A proline in a loop of the target, a HutD family protein from Flavobacteriaceae, lies where both helices of a 65-residue minibinder meet its surface. Around it are strands bearing aromatic side chains and loops bearing charged ones. Every structure here is predicted, and every verdict on binding is drawn from those models rather than from measurement.

Target sequence: MKITKVSKNALNPTIWDGGETFEYFIYPENALYVNRNFLFRISVATITKAPSIFTRFENYQRFLLMLNGDLHVYQNGTEAFYNPNTIFKFDSNDTIQSFSEGADFNFMVHKNAIAHMIQANNTQVLSNSFVFIFAKESMNLSINNHEYHLQPNDLLVINNEQQQEIQINLHAMAIIGYCNKI

Starting binder: MSVEPAPFSAEQYRRHLENAREQFQSMVDSGELDDPKERALAKEDLEKFEAYVEGVIRTGKRTRR

Modelled complex:
Amino acid sequence: MKITKVSKNALNPTIWDGGETFEYFIYPENALYVNRNFLFRISVATITKAPSIFTRFENYQRFLLMLNGDLHVYQNGTEAFYNPNTIFKFDSNDTIQSFSEGADFNFMVHKNAIAHMIQANNTQVLSNSFVFIFAKESMNLSINNHEYHLQPNDLLVINNEQQQEIQINLHAMAIIGYCNKI
Amino acid sequence: MSVEPAPFSAEQYRRHLENAREQFQSMVDSGELDDPKERALAKEDLEKFEAYVEGVIRTGKRTRR
């Protein structure tokens, strides 16, 4: 089991009209977002100009959570509002324009994988081959009795290829996602 | 689906539409939409958004999921 910390300040963002995107993780390692050849990708976008156009991706599902406010979207001919505790899960091939500004957390997964994303502040027990923990605030946590400290916007990635039991003890609300590498 | 009063003014919706057009053009100019199929889908999405926003401006109402 290999545990890696990725900090926002160690990343170089992709700059675009209306915002910037920090790619925290992409799998497989040689995959590129633009080639649509990844199993999953984790990113944070910062939006300064609304709306933001979501490019369609066939065969992908996406989990999105606003980090600093409500989510307001146009999706397939309707508008919807989600509070900041609600994970927006959608088909990446939907027609979507987001009216929201600020930062959002994204977990994008190919439909061949079964993936989950939750918010939690209590003990989690998982055995997936890929697990992540994202800190919205400074926090401490333990993984199998090893202590970790995260700053806001830190991602902790757990590569668990042998699918060993992972006990995560949380002391604050965090974003947790998991799936199996295939 | 339901119909509700629009959360933005007509002017705010027009600004959102103009920003969406600018973003589409920026994606074209950067080469992000060089694939003809992807460009056609992005253009279709922009046109759907335009029609929706023009309808909201005209009626003052939005369609809610």

The binder's first helix runs along target Lys49 to Ile53, which include that proline, Pro51. Its second helix passes target Arg56 and Tyr74, and its C-terminal tail pairs with the backbone of target Glu79. Each candidate is compared with the reference, the best design so far. Residues not marked as the target's belong to the binder.

## Candidate 1: F8H

With F8H, in the N-terminal loop, predicted binding is sharply reduced. Phe8 rests against target His72 and Phe99, whereas the histidine variant cannot be placed reliably. A smaller, more polar ring may suit this patch poorly.

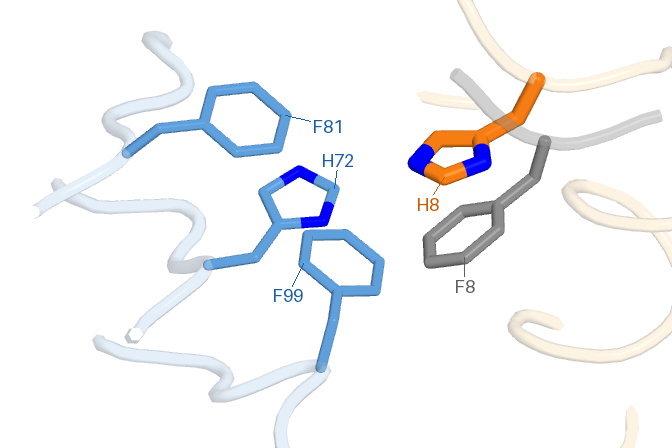
F8H beside target His72, Phe81 and Phe99, with the old side chain gray, the new one orange and the target's residues blue. These views use one predicted model apiece and draw its polar contacts as dashes; the text follows the consensus of the predictions, so the two can differ.

## Candidate 2: R65P

The substitution R65P, at the C-terminus, is predicted to be very harmful. Arg65 hydrogen-bonds to target Gln75 and pairs backbone to backbone with target Glu79. With proline, no dependable binding mode emerges, perhaps because it removes both the long polar side chain and the backbone NH.

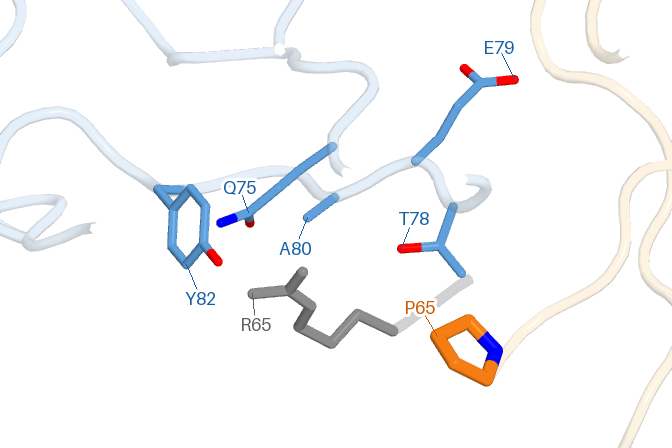
R65P laid onto the reference pose, with target Gln75, Thr78, Glu79, Ala80 and Tyr82.

## Candidate 3: D45E

D45E, in the second helix, is predicted to impair binding severely. Asp45 forms a salt bridge with target Arg56 and a hydrogen bond with target Thr95. Glutamate keeps the hydrogen bond but loses the bridge, and Glu38 parts from target Arg36. Since the charge is conserved, the extra methylene probably misplaces the carboxylate.

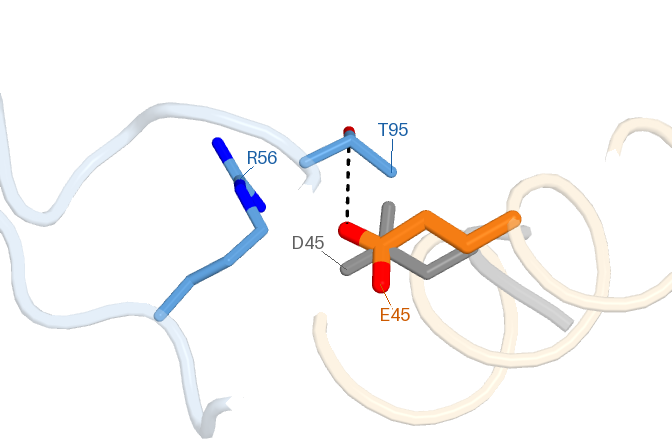
D45E with target Arg56 and Thr95.

## Candidate 4: N19I

Under N19I, in the first helix, the modelled interface deteriorates greatly. Asn19 lies against target Lys49 and hydrogen-bonds to the backbone of target Ala50. Isoleucine touches target Ala50 and Pro51 but cannot make that bond, and Ala20 and Gln23 each lose packing. The amide may help seat the helix.

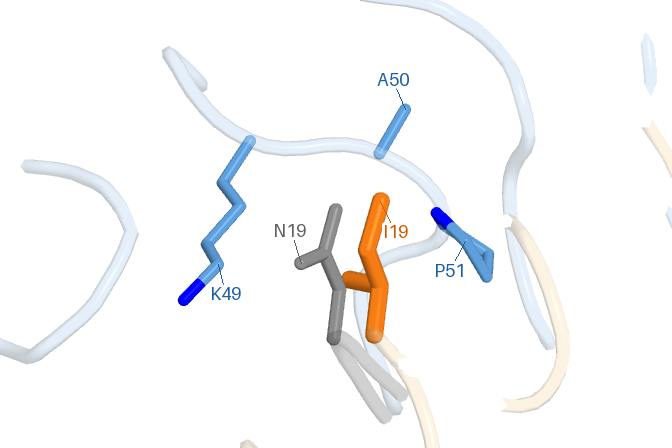
N19I with target Lys49, Ala50 and Pro51.

## Candidate 5: V3T

With V3T, in the N-terminal loop, predicted binding is improved. Neither valine nor the similarly shaped but polar threonine touches the target consistently, so the contacts do not explain the gain. This candidate becomes the reference.

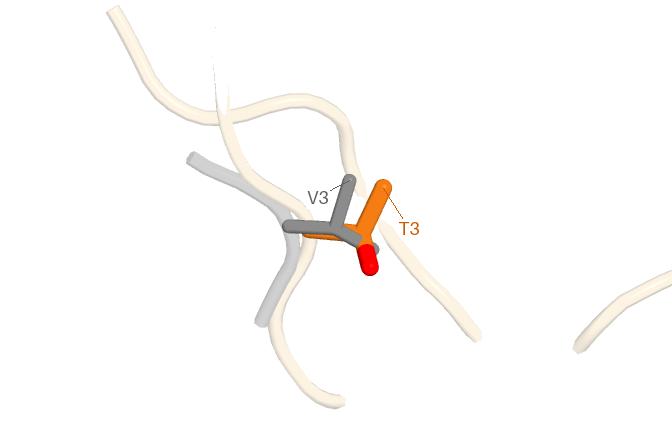
V3T, with no target residue near enough to draw.

## Candidate 6: H16Y

H16Y, in the first helix, makes the modelled interaction stronger. Tyrosine gives up histidine's hydrogen bond to the backbone of target Ala50, but extends the packing on target Ala50 and Phe99 to Pro51. Aromatic rings stack well on proline, which may account for the gain.

Pro5 also replaces Pro7 against target Phe81, and Phe8 loses its contacts, which seem dispensable in this setting. The reference is now V3T+H16Y.

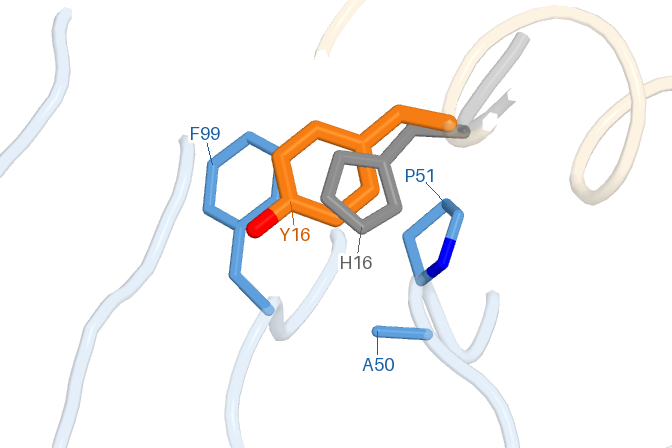
H16Y with target Ala50, Pro51 and Phe99.

## Candidate 7: S26E

S26E, late in the first helix, is predicted to be harmful. Both side chains touch target Asp17, so glutamate plausibly introduces repulsion. Among other shifts, Ala20 loses contact with target Pro51.

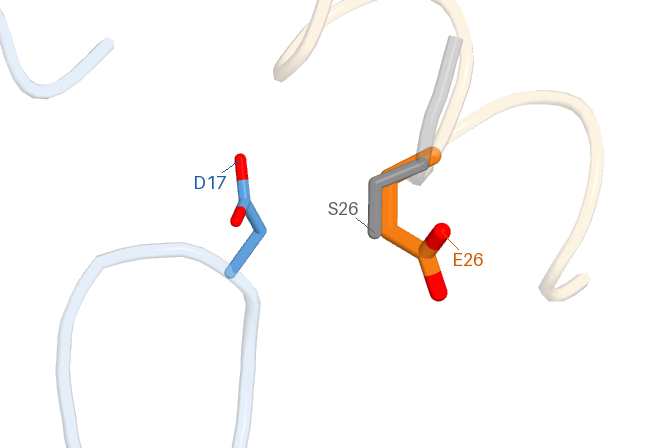
S26E beside target Asp17.

## Candidate 8: L41F

L41F, in the second helix, leaves predicted binding essentially unchanged. Leucine only grazes target Arg56, while phenylalanine lies against target Arg56 and Glu58, and Glu44 gains a salt bridge to that arginine. Packing lost by Pro5 and Tyr13 may offset these additions. The reference keeps leucine.

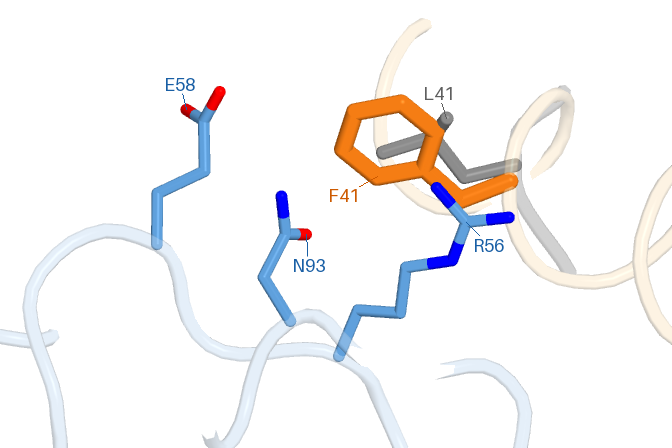
L41F with target Arg56, Glu58 and Asn93.

## Candidate 9: D45L

With D45L, predicted binding is greatly reduced. Leucine can reproduce neither aspartate's salt bridge to target Arg56 nor its hydrogen bond to target Thr95, which is probably why the binder finds no convincing position.

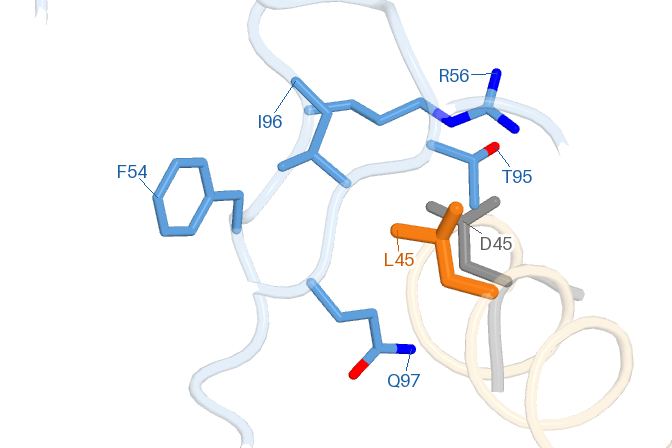
D45L laid onto the reference pose, with target Phe54, Arg56, Thr95, Ile96 and Gln97.

## Candidate 10: F49R

The second-helix substitution F49R is predicted to impair binding drastically. Phe49 nestles among target Pro51, Tyr74, Gln97 and Phe99, and the arginine variant yields no trustworthy complex. A flexible, charged side chain presumably fits this largely nonpolar surface badly.

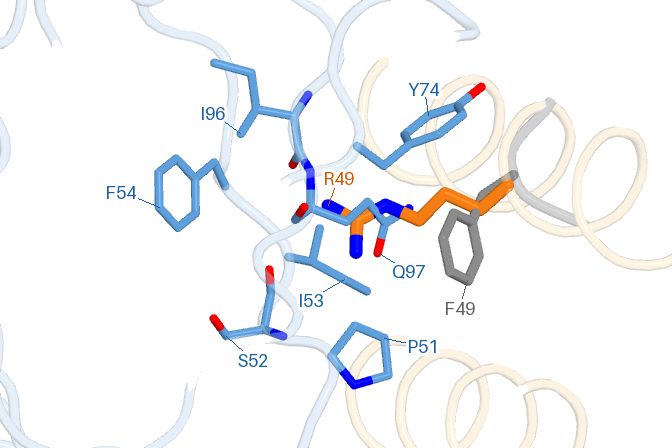
F49R laid onto the reference pose, with target residues including Pro51, Tyr74 and Gln97.

## Candidate 11: E22Q

E22Q, in the first helix, is predicted to be harmless but brings no clear gain. The salt bridge to target Lys49 becomes a hydrogen bond, suggesting that a neutral polar partner suffices. Glu22 stays in the reference.

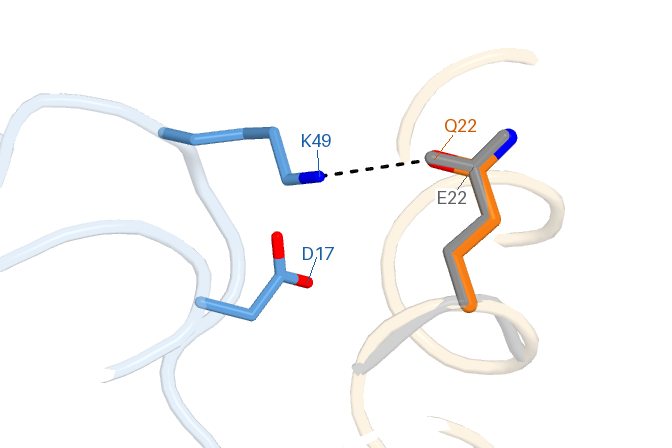
E22Q with target Asp17 and Lys49.

## Candidate 12: Q23E

With Q23E, one residue along, the modelled interaction gets weaker. Gln23 hydrogen-bonds to the backbones of target Asp17 and Ile53. Glutamate holds on to target Ser52 and Ile53 but loses the bonds to target Asp17, likely because its side chain cannot donate hydrogen bonds and shares the aspartate's charge.

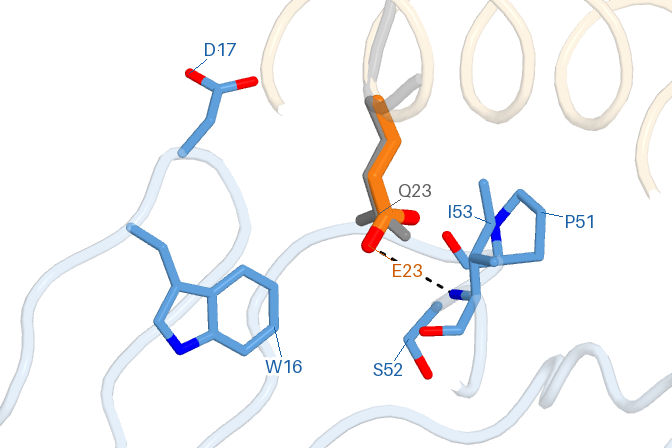
Q23E with target Trp16, Asp17, Pro51, Ser52 and Ile53.

## Candidate 13: D45K

D45K is predicted to be highly damaging. A long, positive side chain replaces the aspartate that links target Arg56 and Thr95, and the binder's placement becomes uncertain. Taken with the glutamate and leucine results, this suggests that both negative charge and short reach matter.

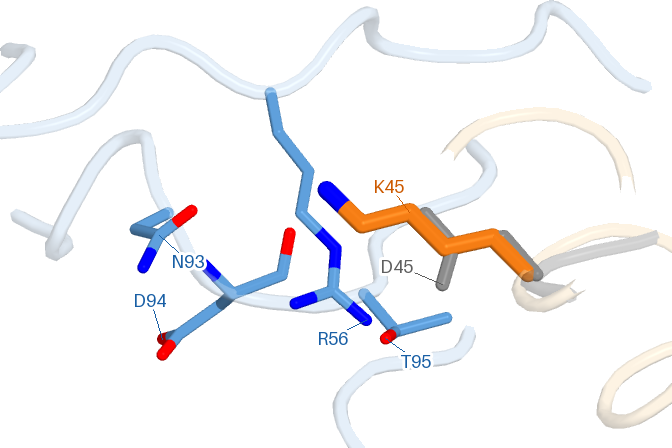
D45K laid onto the reference pose, with target Arg56, Asn93, Asp94 and Thr95.

## Candidate 14: K48F

K48F, in the second helix, reduces predicted binding. Lys48 sits near the like charge of target Arg56, so removing it might seem attractive. Phenylalanine, however, merely brushes target Tyr74, and packing shifts elsewhere, with Ala20 leaving target Pro51. Any electrostatic relief is apparently outweighed.

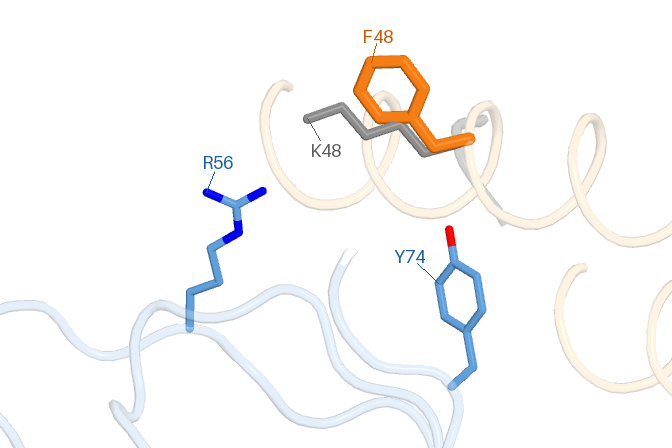
K48F with target Arg56 and Tyr74.

## Candidate 15: A20L

With A20L, in the first helix, the modelled interface deteriorates. Alanine touches target Pro51, and leucine additionally reaches target Ile53 and Gln97. Yet Phe49 loses contact with target Pro51, Gln23 with target Ser52, and Glu38 no longer packs against target Arg36. The extra bulk may crowd its neighbours.

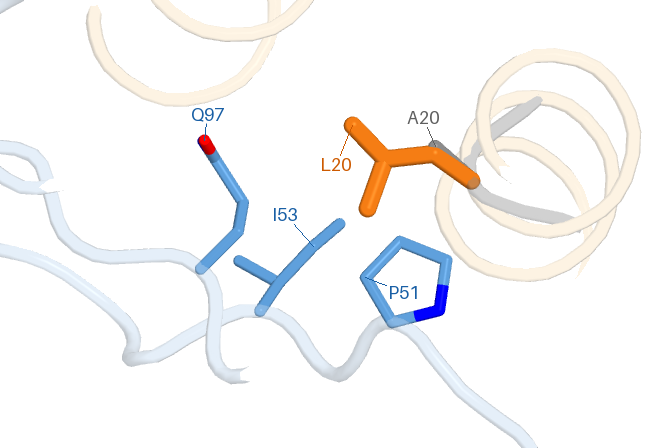
A20L with target Pro51, Ile53 and Gln97.

## Candidate 16: K48Y

K48Y makes the modelled interaction much weaker. The positive charge near target Arg56 disappears, and the new residue's backbone hydrogen-bonds to target Tyr74, but Arg65 loses its backbone pairing with target Glu79. Both aromatic rings tried here seem to unsettle contacts elsewhere.

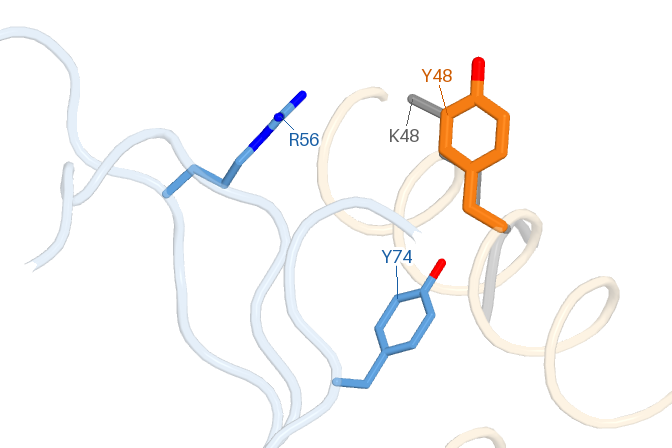
K48Y with target Arg56 and Tyr74.

## Candidate 17: E38I

E38I, early in the second helix, is predicted to improve binding. Isoleucine forfeits glutamate's salt bridge with target Arg36 but still lies against that residue, while Met27 gains contact with target Thr55 and Tyr52 with target Gly77. The packing may be worth more than the ion pair. E38I joins the reference.

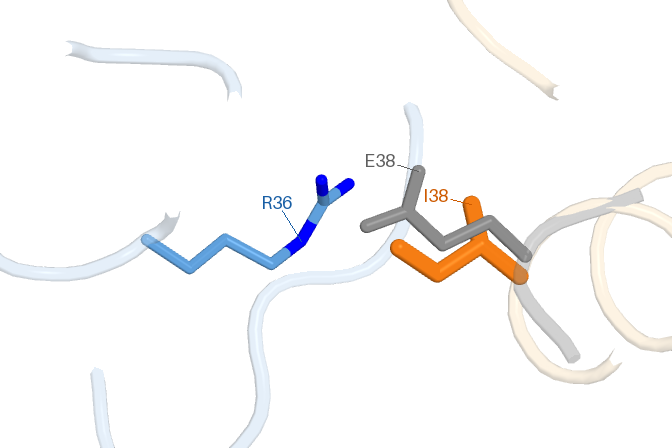
E38I beside target Arg36.

## Candidate 18: T63P

T63P, in the tail, is predicted to impair binding. Proline preserves the backbone hydrogen bond with target Glu79 but loses threonine's contact with target Thr78. New backbone hydrogen bonds from Met1 and Thr3 to target Asn83 apparently do not compensate, and threonine is retained.

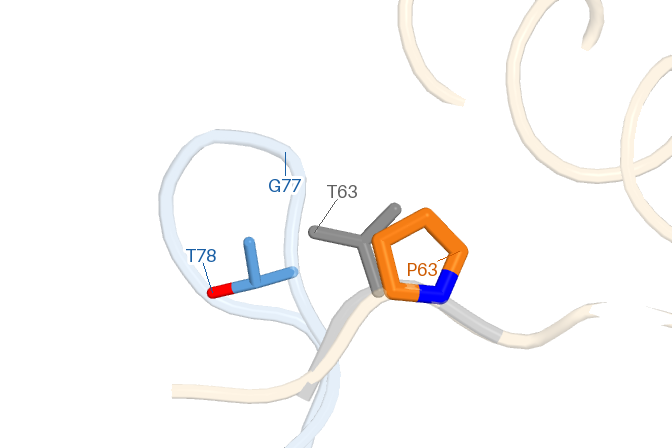
T63P with target Gly77 and Thr78.

## The final design and what the target favors

The best design is V3T+H16Y+E38I. Its interface is modelled with confidence, and its predicted binding is greatly improved over the start.

Final binder: MSTEPAPFSAEQYRRYLENAREQFQSMVDSGELDDPKIRALAKEDLEKFEAYVEGVIRTGKRTRR

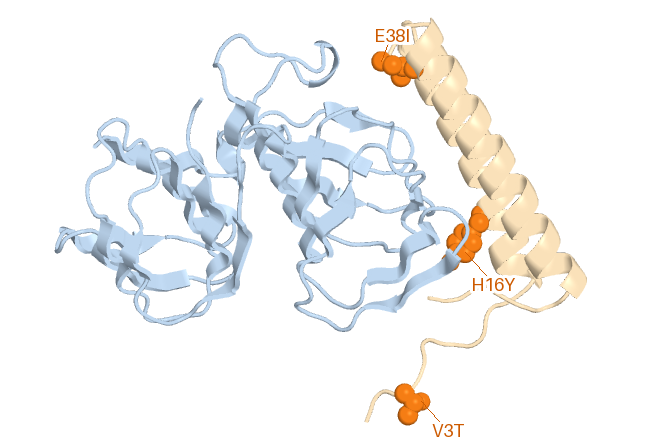
The final complex, with the target pale blue, the binder pale orange and the side chains of V3T+H16Y+E38I as orange spheres.

The predictions favor aromatic rings at binder positions 16 and 49, around target Pro51 and Phe99, with a small residue at 20. They favor amides at 19 and 23 to bond with the target's backbone, and aspartate at 45 to engage target Arg56 and Thr95. Isoleucine is preferred to glutamate at 38 and, for no evident reason, threonine to valine at 3. Position 22 tolerates glutamine, and 41 phenylalanine.

The models argue against histidine at 8, glutamate at 23 or 26 near target Asp17, aromatic rings at 48 and arginine at 49. They also disfavor proline at 63 or 65, where the tail pairs with the strand carrying target Glu79.